User: The site on this HIT domain-containing protein from Methanomicrobiales is largely loop, with acidic side chains scattered among prolines and aromatic rings. How does a nanobody satisfy the polar groups while covering the nonpolar ones?

The target sequence: MKKPCIFCSPKPDVVVFSNTHAYSRFDDYPVTPGHMLIIPFRHIRSYFEISENEQSALWDLVRLGKQHLDNTYHPEGFNIAINDGMVAGQTVMHLHIHLIPRYPGDLKDPKAWVHQVLNVSETMLEIKDKPPGEKM

The starting nanobody: QVQLQESGGGLVQPGGSLRLSCAASGSISSFIEMGWYRQAPGKQRELVAAILRNGNTFYADSVKGRFTISRDNAKNTVYLQMNSLKPEDTAVYYCTAREAGRGSAYWGQGTQVTVSS

This is the structural model for those sequences.
């Protein structure tokens, strides 16, 4: 028996914005104040399986979410991320785009987010050891 | 159904200190974000400080180093310690909280802080 997907049938109280193919909500475990998720209504795991209409609908809500966050939280930057696949850190198998507002000094090292996601130092070492033409 | 009640506002001279309190009518342990906003006459409401459920804190640049947000889960209360107050800190201060699984936030009624000589 499969567990119900938490993103498939959002209660009205959760939804901040919606359009034909997608909705937005706040993350229950925010990285920063105002951390939002943008989520297609259809249960699809991967960004690479969405339709063109779904792609347009998702990014329309990212823009609307950014505008909303600018007016309410006044962040100075954003991280926009998709964890596509379990090995990339996806924990709910329903596509969601993270829209994460950033504030001055909220990271000790502004590159820490990129280093953690890309594992830059180990990836750089692996690239040097691999034949030309292979992915990192 | 959670109600937020601010207290501790008042009149203070420049350089002075105030401590604002926000008492919640229920447990705050499930809140994903609690914070303070302020609104001066004729200006838009702005975030002053926030504390997340993991304990991380965030501050507007204009208050960094002068204000400290904290919470006491046992007392269901969030605090804003305001030091080195300036006339530009004059505003109504609102406590806010967001509960997991909700798109809207709870708001208090506000408390006036006035900094003048």
């Amino acid at each position: 028996m499969k567990k119900p997907c938490i993103f498939c049938s959002p209660k009205p109280d959760v939804v901040v914005f919606s359009n034909t193919h997608a909705y937005s909500r706040f993350d229950d475990y925010p990285v920063t104040p105002g951390h939002m998720l943008i989520i297609p209504f259809r249960h699809i795991r991967s960004y690479f399986e969405i339709s063109e209409n779904e792609q347009s609908a998702l990014w329309d809500l990212v823009r609307l979410g950014k505008q909303h966050l600018d007016n309410t939280y006044h962040p100075e930057g954003f991280n926009i991320a998709i964890n596509d696949g379990m090995v990339a850190g996806q924990t709910v198998m329903h596509l969601h785009i993270h829209l994460i507002p950033r504030y001055p000094g909220d990271l000790k090292d502004p590159k820490a987010w990129v280093h953690q996601v890309l594992n830059v130092s180990e990836t750089m070492l692996e690239i040097k050891d691999k034949p030309p033409g292979e992915k990192m | 159904q959670v109600q937020l009640q601010e207290s501790g506002g008042g009149l203070v001279q420049p350089g002075g200190s105030l401590r604002l309190s926000c008492a919640a009518s229920g447990s705050i342990s499930s809140f994903i974000e609690m914070g303070w906003y302020r609104q001066a006459p004729g200006k838009q409401r702005e975030l002053v400080a926030a504390i997340l459920r993991n304990g991380n804190t965030f501050y507007a640049d204009s208050v960094k180093g002068r204000f400290t947000i904290s919470r006491d889960n046992a007392k269901n209360t969030v605090y804003l310690q305001m030091n080195s107050l300036k006339p530009e800190d004059t505003a109504v201060y609102y406590c806010t909280a967001r509960e997991a699984g909700r798109g809207s936030a709870y708001w208090g009624q506000g408390t006036q802080v006035t900094v003048s000589s």

Expert: It needs hydrogen-bond partners and nonpolar surfaces in the right places. Every structure and outcome here is a computed prediction, with no affinity measurement behind it. Numbering runs sequentially along each chain, without an antibody scheme. Each mutant is compared with the template, the best design so far.

User: What about alanine in place of the binder's Gly103? This CDR3 glycine hydrogen-bonds, backbone to backbone, with target Asp13.

Expert: That is expected to help. The bond survives, and the new methyl rests against target Val16, probably burying a little more nonpolar surface. The template now carries Ala103.

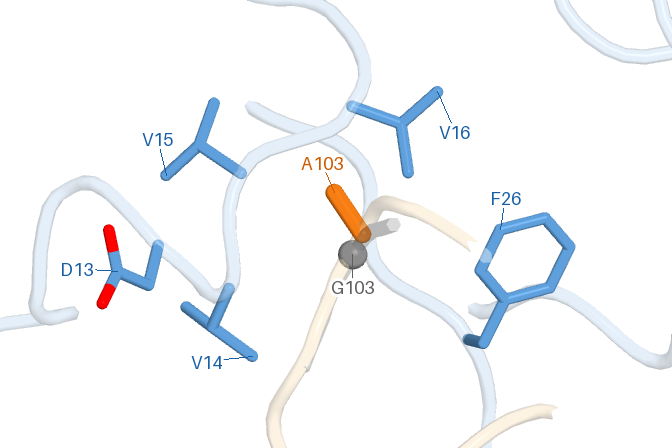
Alanine in place of Gly103 near target Asp13 and Val16, with the old side chain gray, the new one orange and target residues blue. Dashes in these pictures mark polar contacts in a single prediction; only those that persist from model to model count as bonds in the text.

User: Binder Glu33, in CDR1, lies against target Pro33 and Tyr73 and hydrogen-bonds to the tyrosine. What does valine do in its place?

Expert: Expect it to hurt badly. The mutant has no reliable docking arrangement. Valine is shorter and cannot accept a hydrogen bond, so it presumably leaves Tyr73 without that partner.

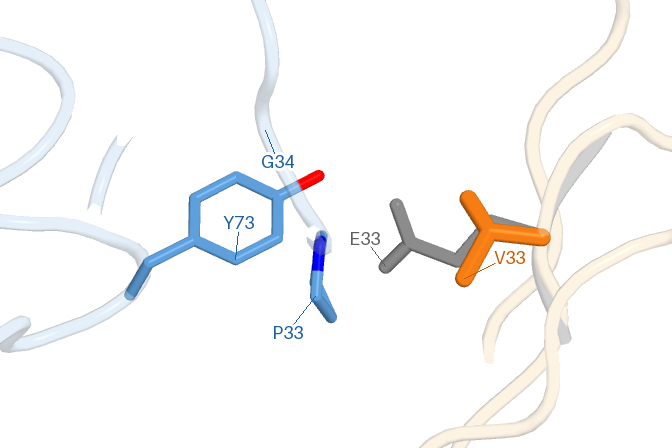
Valine in place of Glu33, laid onto the template's pose by target Pro33, Gly34 and Tyr73.

User: And serine in place of binder Asn56, a CDR2 residue with no consistent target contact?

Expert: Essentially no change is expected. Serine finds no lasting partner either, so the interface seems indifferent to this swap. The template keeps Asn56.

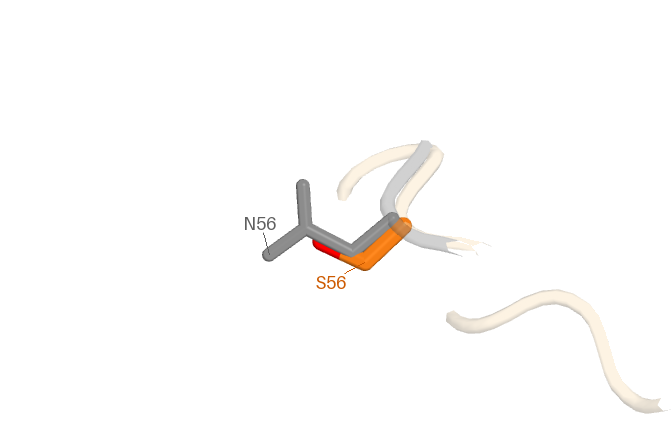
Serine in place of Asn56, with no target residue near enough to draw.

User: The backbone of binder Gly101, in CDR3, hydrogen-bonds to target Asp28. How does leucine fare there?

Expert: It is expected to hurt. The backbone bond remains, but the side chain adds no contact. A bulky hydrocarbon may sit poorly beside the target's charged Arg25 and Asp28.

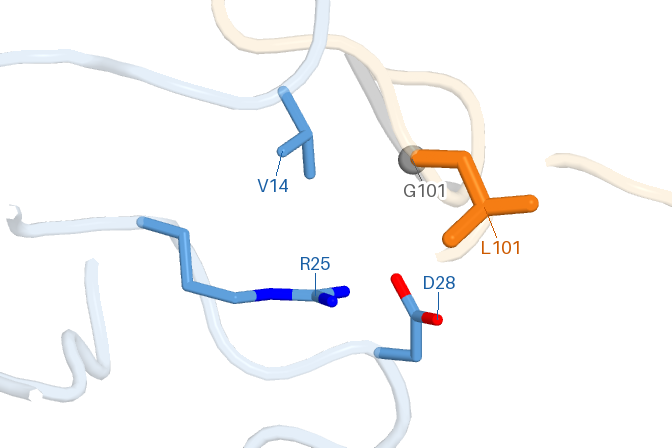
Leucine in place of Gly101 near target Val14, Arg25 and Asp28.

User: Suppose phenylalanine goes in place of binder Leu52, which nestles against target Pro30, Thr32 and Pro33 from CDR2.

Expert: This edit is expected to hurt a great deal. The ring touches the same residues, and binder Phe58 gains contact with target Tyr103. However, binder Ile32, Glu33 and Ala50 lose their packing on target Pro30, Tyr73 and Pro33, respectively. The larger ring probably props its neighbors away.

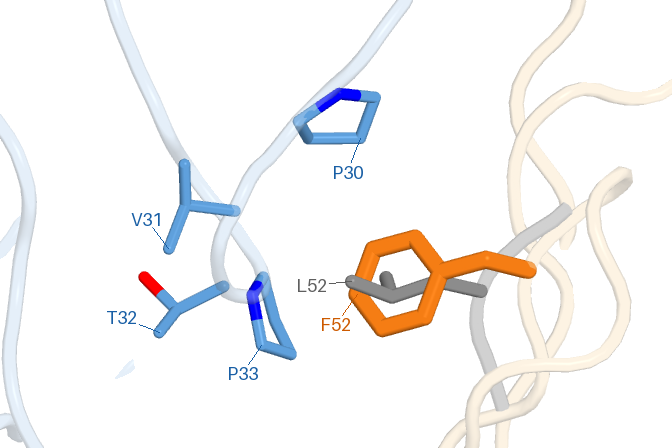
Phenylalanine in place of Leu52 beside target Pro30, Val31, Thr32 and Pro33.

User: In CDR3, binder Arg98 leans on target Phe26 and hydrogen-bonds to Tyr73. What happens with methionine in its place?

Expert: Methionine is expected to hurt. It still meets Phe26 but loses the bond to Tyr73. Binder Glu33 also stops packing on that tyrosine, Ala50 leaves target Pro33, and framework Tyr37 loses its bond to the backbone of target Thr72. Arginine's polar tip apparently helps organize this patch.

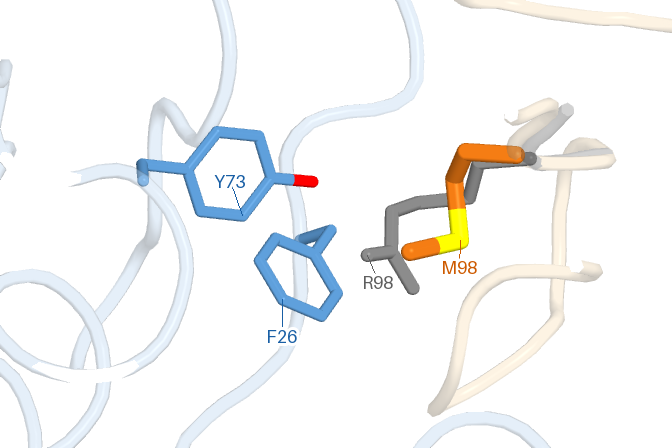
Methionine in place of Arg98 near target Phe26 and Tyr73.

User: Binder Arg102, also in CDR3, only grazes target Asp13 and Phe26. What about glycine in its place?

Expert: That is expected to hurt. Glycine brushes the same residues, so contacts do not explain the result. It may loosen the loop or remove a longer-range attraction to the target's aspartates.

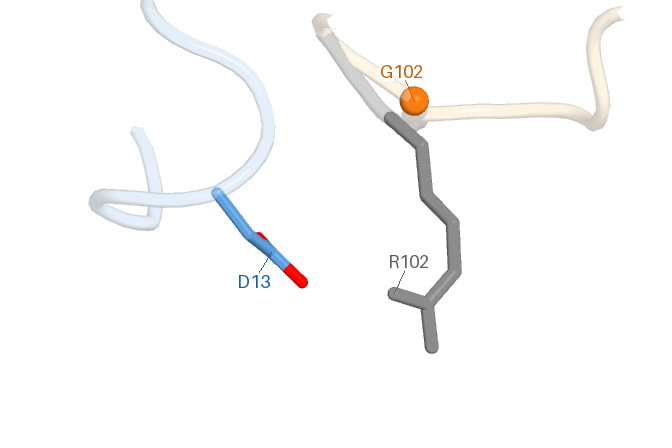
Glycine in place of Arg102 near target Asp13.

User: How about histidine in place of binder Leu52, against target Pro30, Thr32 and Pro33?

Expert: It is expected to hurt severely, and no trustworthy pose emerges. Together with phenylalanine, this suggests that flat rings fit here less well than a branched aliphatic chain. Histidine's polarity may add to the cost.

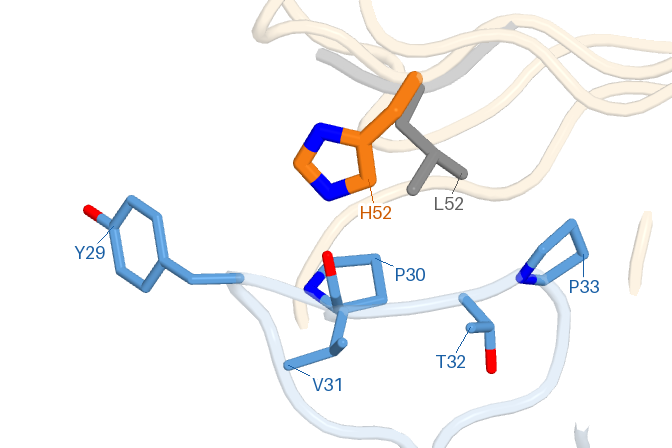
Histidine in place of Leu52, laid onto the template's pose along target Tyr29 to Pro33.

User: And tyrosine in place of binder Glu33, the partner of target Pro33 and Tyr73?

Expert: Tyrosine is expected to hurt. It preserves the packing and the hydrogen bond, and binder Ala103 gains contact with target Val14. But binder Leu52 slips off target Pro30 and Thr32, and Ala50 off Pro33. Keeping the bond may explain why it fares better than valine, while its bulk probably displaces CDR2.

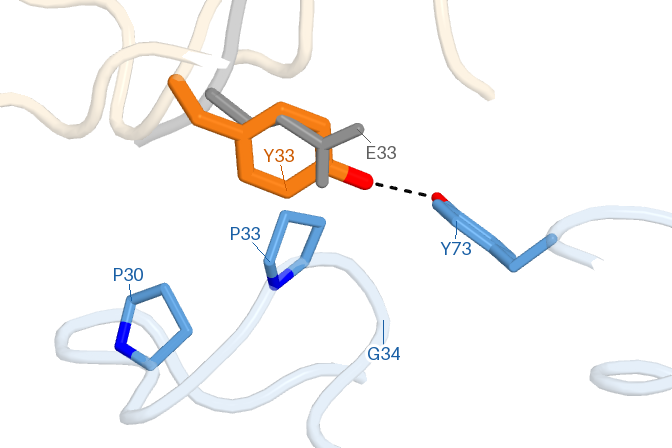
Tyrosine in place of Glu33 near target Pro30, Pro33, Gly34 and Tyr73.

User: Binder Arg53, in CDR2, hydrogen-bonds to the backbone of target Asp28 and lies against Tyr29. What does leucine do in its place?

Expert: Expect it to hurt. Leucine makes no stable target contact, and binder Ile32 loses target Pro30. Arginine's reach and donor groups likely tether this edge of the interface.

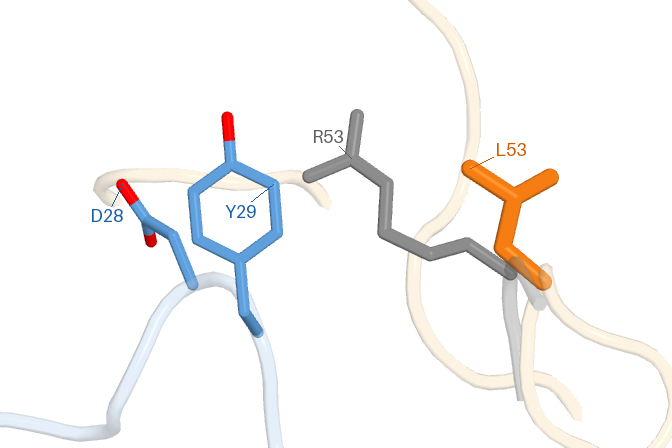
Leucine in place of Arg53 near target Asp28 and Tyr29.

User: What if tyrosine takes the place of that same Arg53, by target Asp28 and Tyr29?

Expert: That is expected to hurt greatly, leaving the nanobody's placement uncertain. Tyrosine can donate a hydrogen bond, but its rigid, uncharged ring probably cannot present it as arginine does.

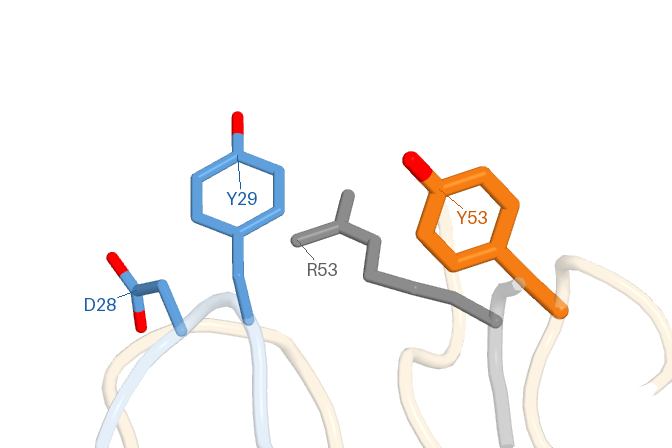
Tyrosine in place of Arg53, laid onto the template's pose by target Asp28 and Tyr29.

User: In the template, binder Phe58 of CDR2 covers target Thr32, Pro33 and Asp106. How does histidine do there?

Expert: The swap is expected to hurt. Histidine keeps Pro33 and touches target Tyr103, but gives up Thr32 and Asp106. A backbone bond from framework Arg45 to target His74 also disappears. The smaller, more polar ring likely covers this surface less well.

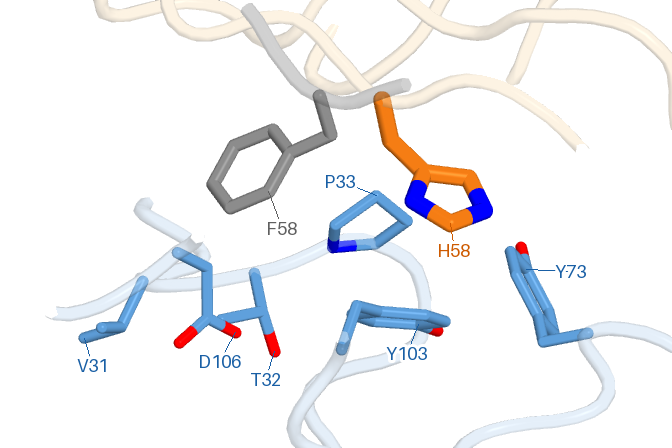
Histidine in place of Phe58 near target Thr32, Pro33, Tyr103 and Asp106.

User: What about serine in place of binder Gly101, whose backbone bonds to target Asp28?

Expert: It is expected to make little difference. The backbone bond persists, and the hydroxyl adds bonds to target Arg25 and Asp28. These may merely replace bonds to water. Serine seems to fit where leucine does not, but the template retains glycine.

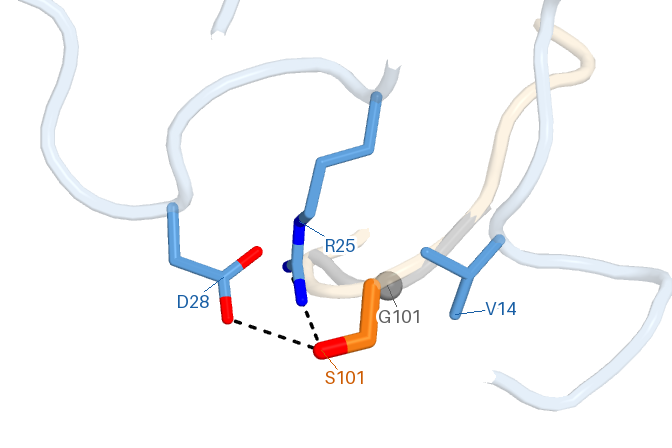
Serine in place of Gly101 near target Val14, Arg25 and Asp28.

User: Binder Ile32, in CDR1, rests on target Asp28 and Pro30. What happens with leucine in its place?

Expert: This is expected to hurt substantially. Leucine touches the same residues, so the contacts offer no explanation. Isoleucine branches closer to the backbone, which may matter for the fit or the shape of CDR1.

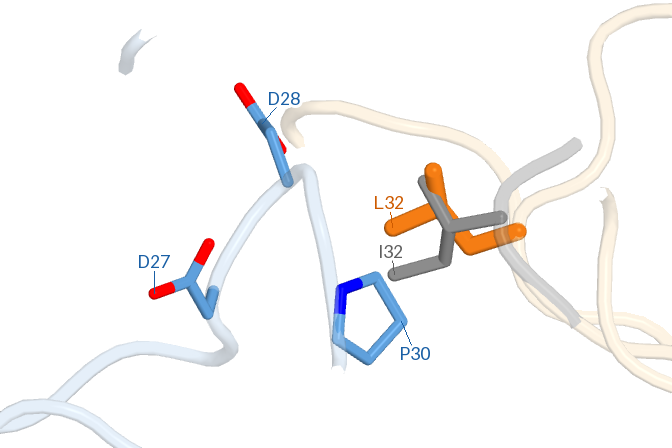
Leucine in place of Ile32 near target Asp27, Asp28 and Pro30.

User: And arginine in place of binder Phe58, over target Thr32, Pro33 and Asp106?

Expert: Arginine is expected to hurt badly, with no dependable pose for the complex. Although Asp106 offers an opposite charge, both arginine and histidine suggest that nonpolar coverage matters more here.

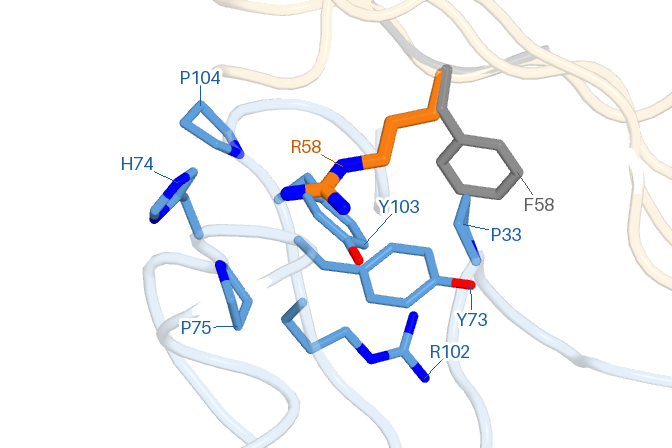
Arginine in place of Phe58, laid onto the template's pose near target Pro33, Tyr73, Tyr103 and Pro104.

User: Binder Thr57, in CDR2, has no persistent contact with the target. What does alanine do in its place?

Expert: It is expected to help, and Ala57 joins the template. Alanine makes no lasting contact either, and binder Arg53 even loses its packing on target Tyr29. Contacts do not account for the gain, though a subtle adjustment of CDR2 might.

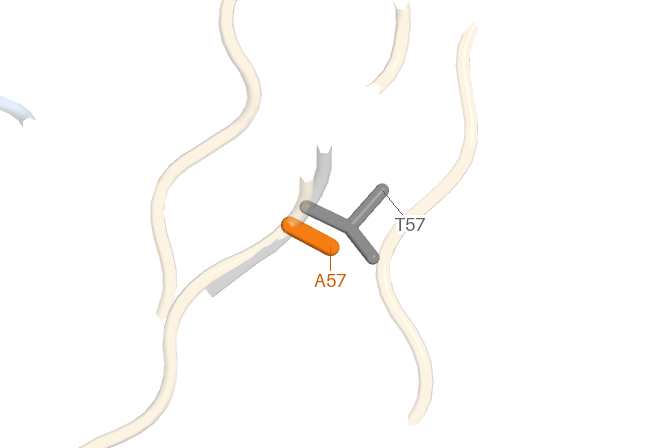
Alanine in place of Thr57, with no target residue within drawing range.

User: Which design comes out best overall?

Expert: The one with alanine in place of both Gly103 and Thr57. It is predicted to be far better than the start, although confidence in its interface is only moderate.

Its sequence: QVQLQESGGGLVQPGGSLRLSCAASGSISSFIEMGWYRQAPGKQRELVAAILRNGNAFYADSVKGRFTISRDNAKNTVYLQMNSLKPEDTAVYYCTAREAGRASAYWGQGTQVTVSS

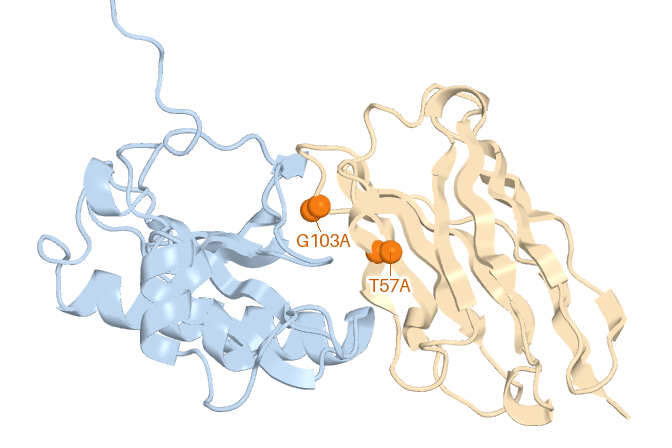
The final complex, with the target pale blue, the binder pale orange and the side chains that differ from the start as orange spheres.

User: So what does this target want from a binder?

Expert: The predictions favor closely fitted nonpolar side chains along the target's Pro30 to Pro33 loop: isoleucine at binder position 32, leucine at 52 and phenylalanine at 58. They also favor flexible polar side chains, with binder Glu33 and Arg98 bonding to target Tyr73, and Arg53 reaching the backbone of target Asp28.

In CDR3, they favor glycine or serine at 101, arginine over glycine at 102, and alanine at 103 against target Val16. Away from direct contact, alanine is preferred to threonine at 57.

They argue against rings at binder positions 33, 52 and 53, polar replacements at 58, bulky hydrocarbon at 101, and stripping the polar tips from 33, 53 or 98. Even an isomer swap at 32 is expected to hurt, so shape appears to matter as much as chemical class.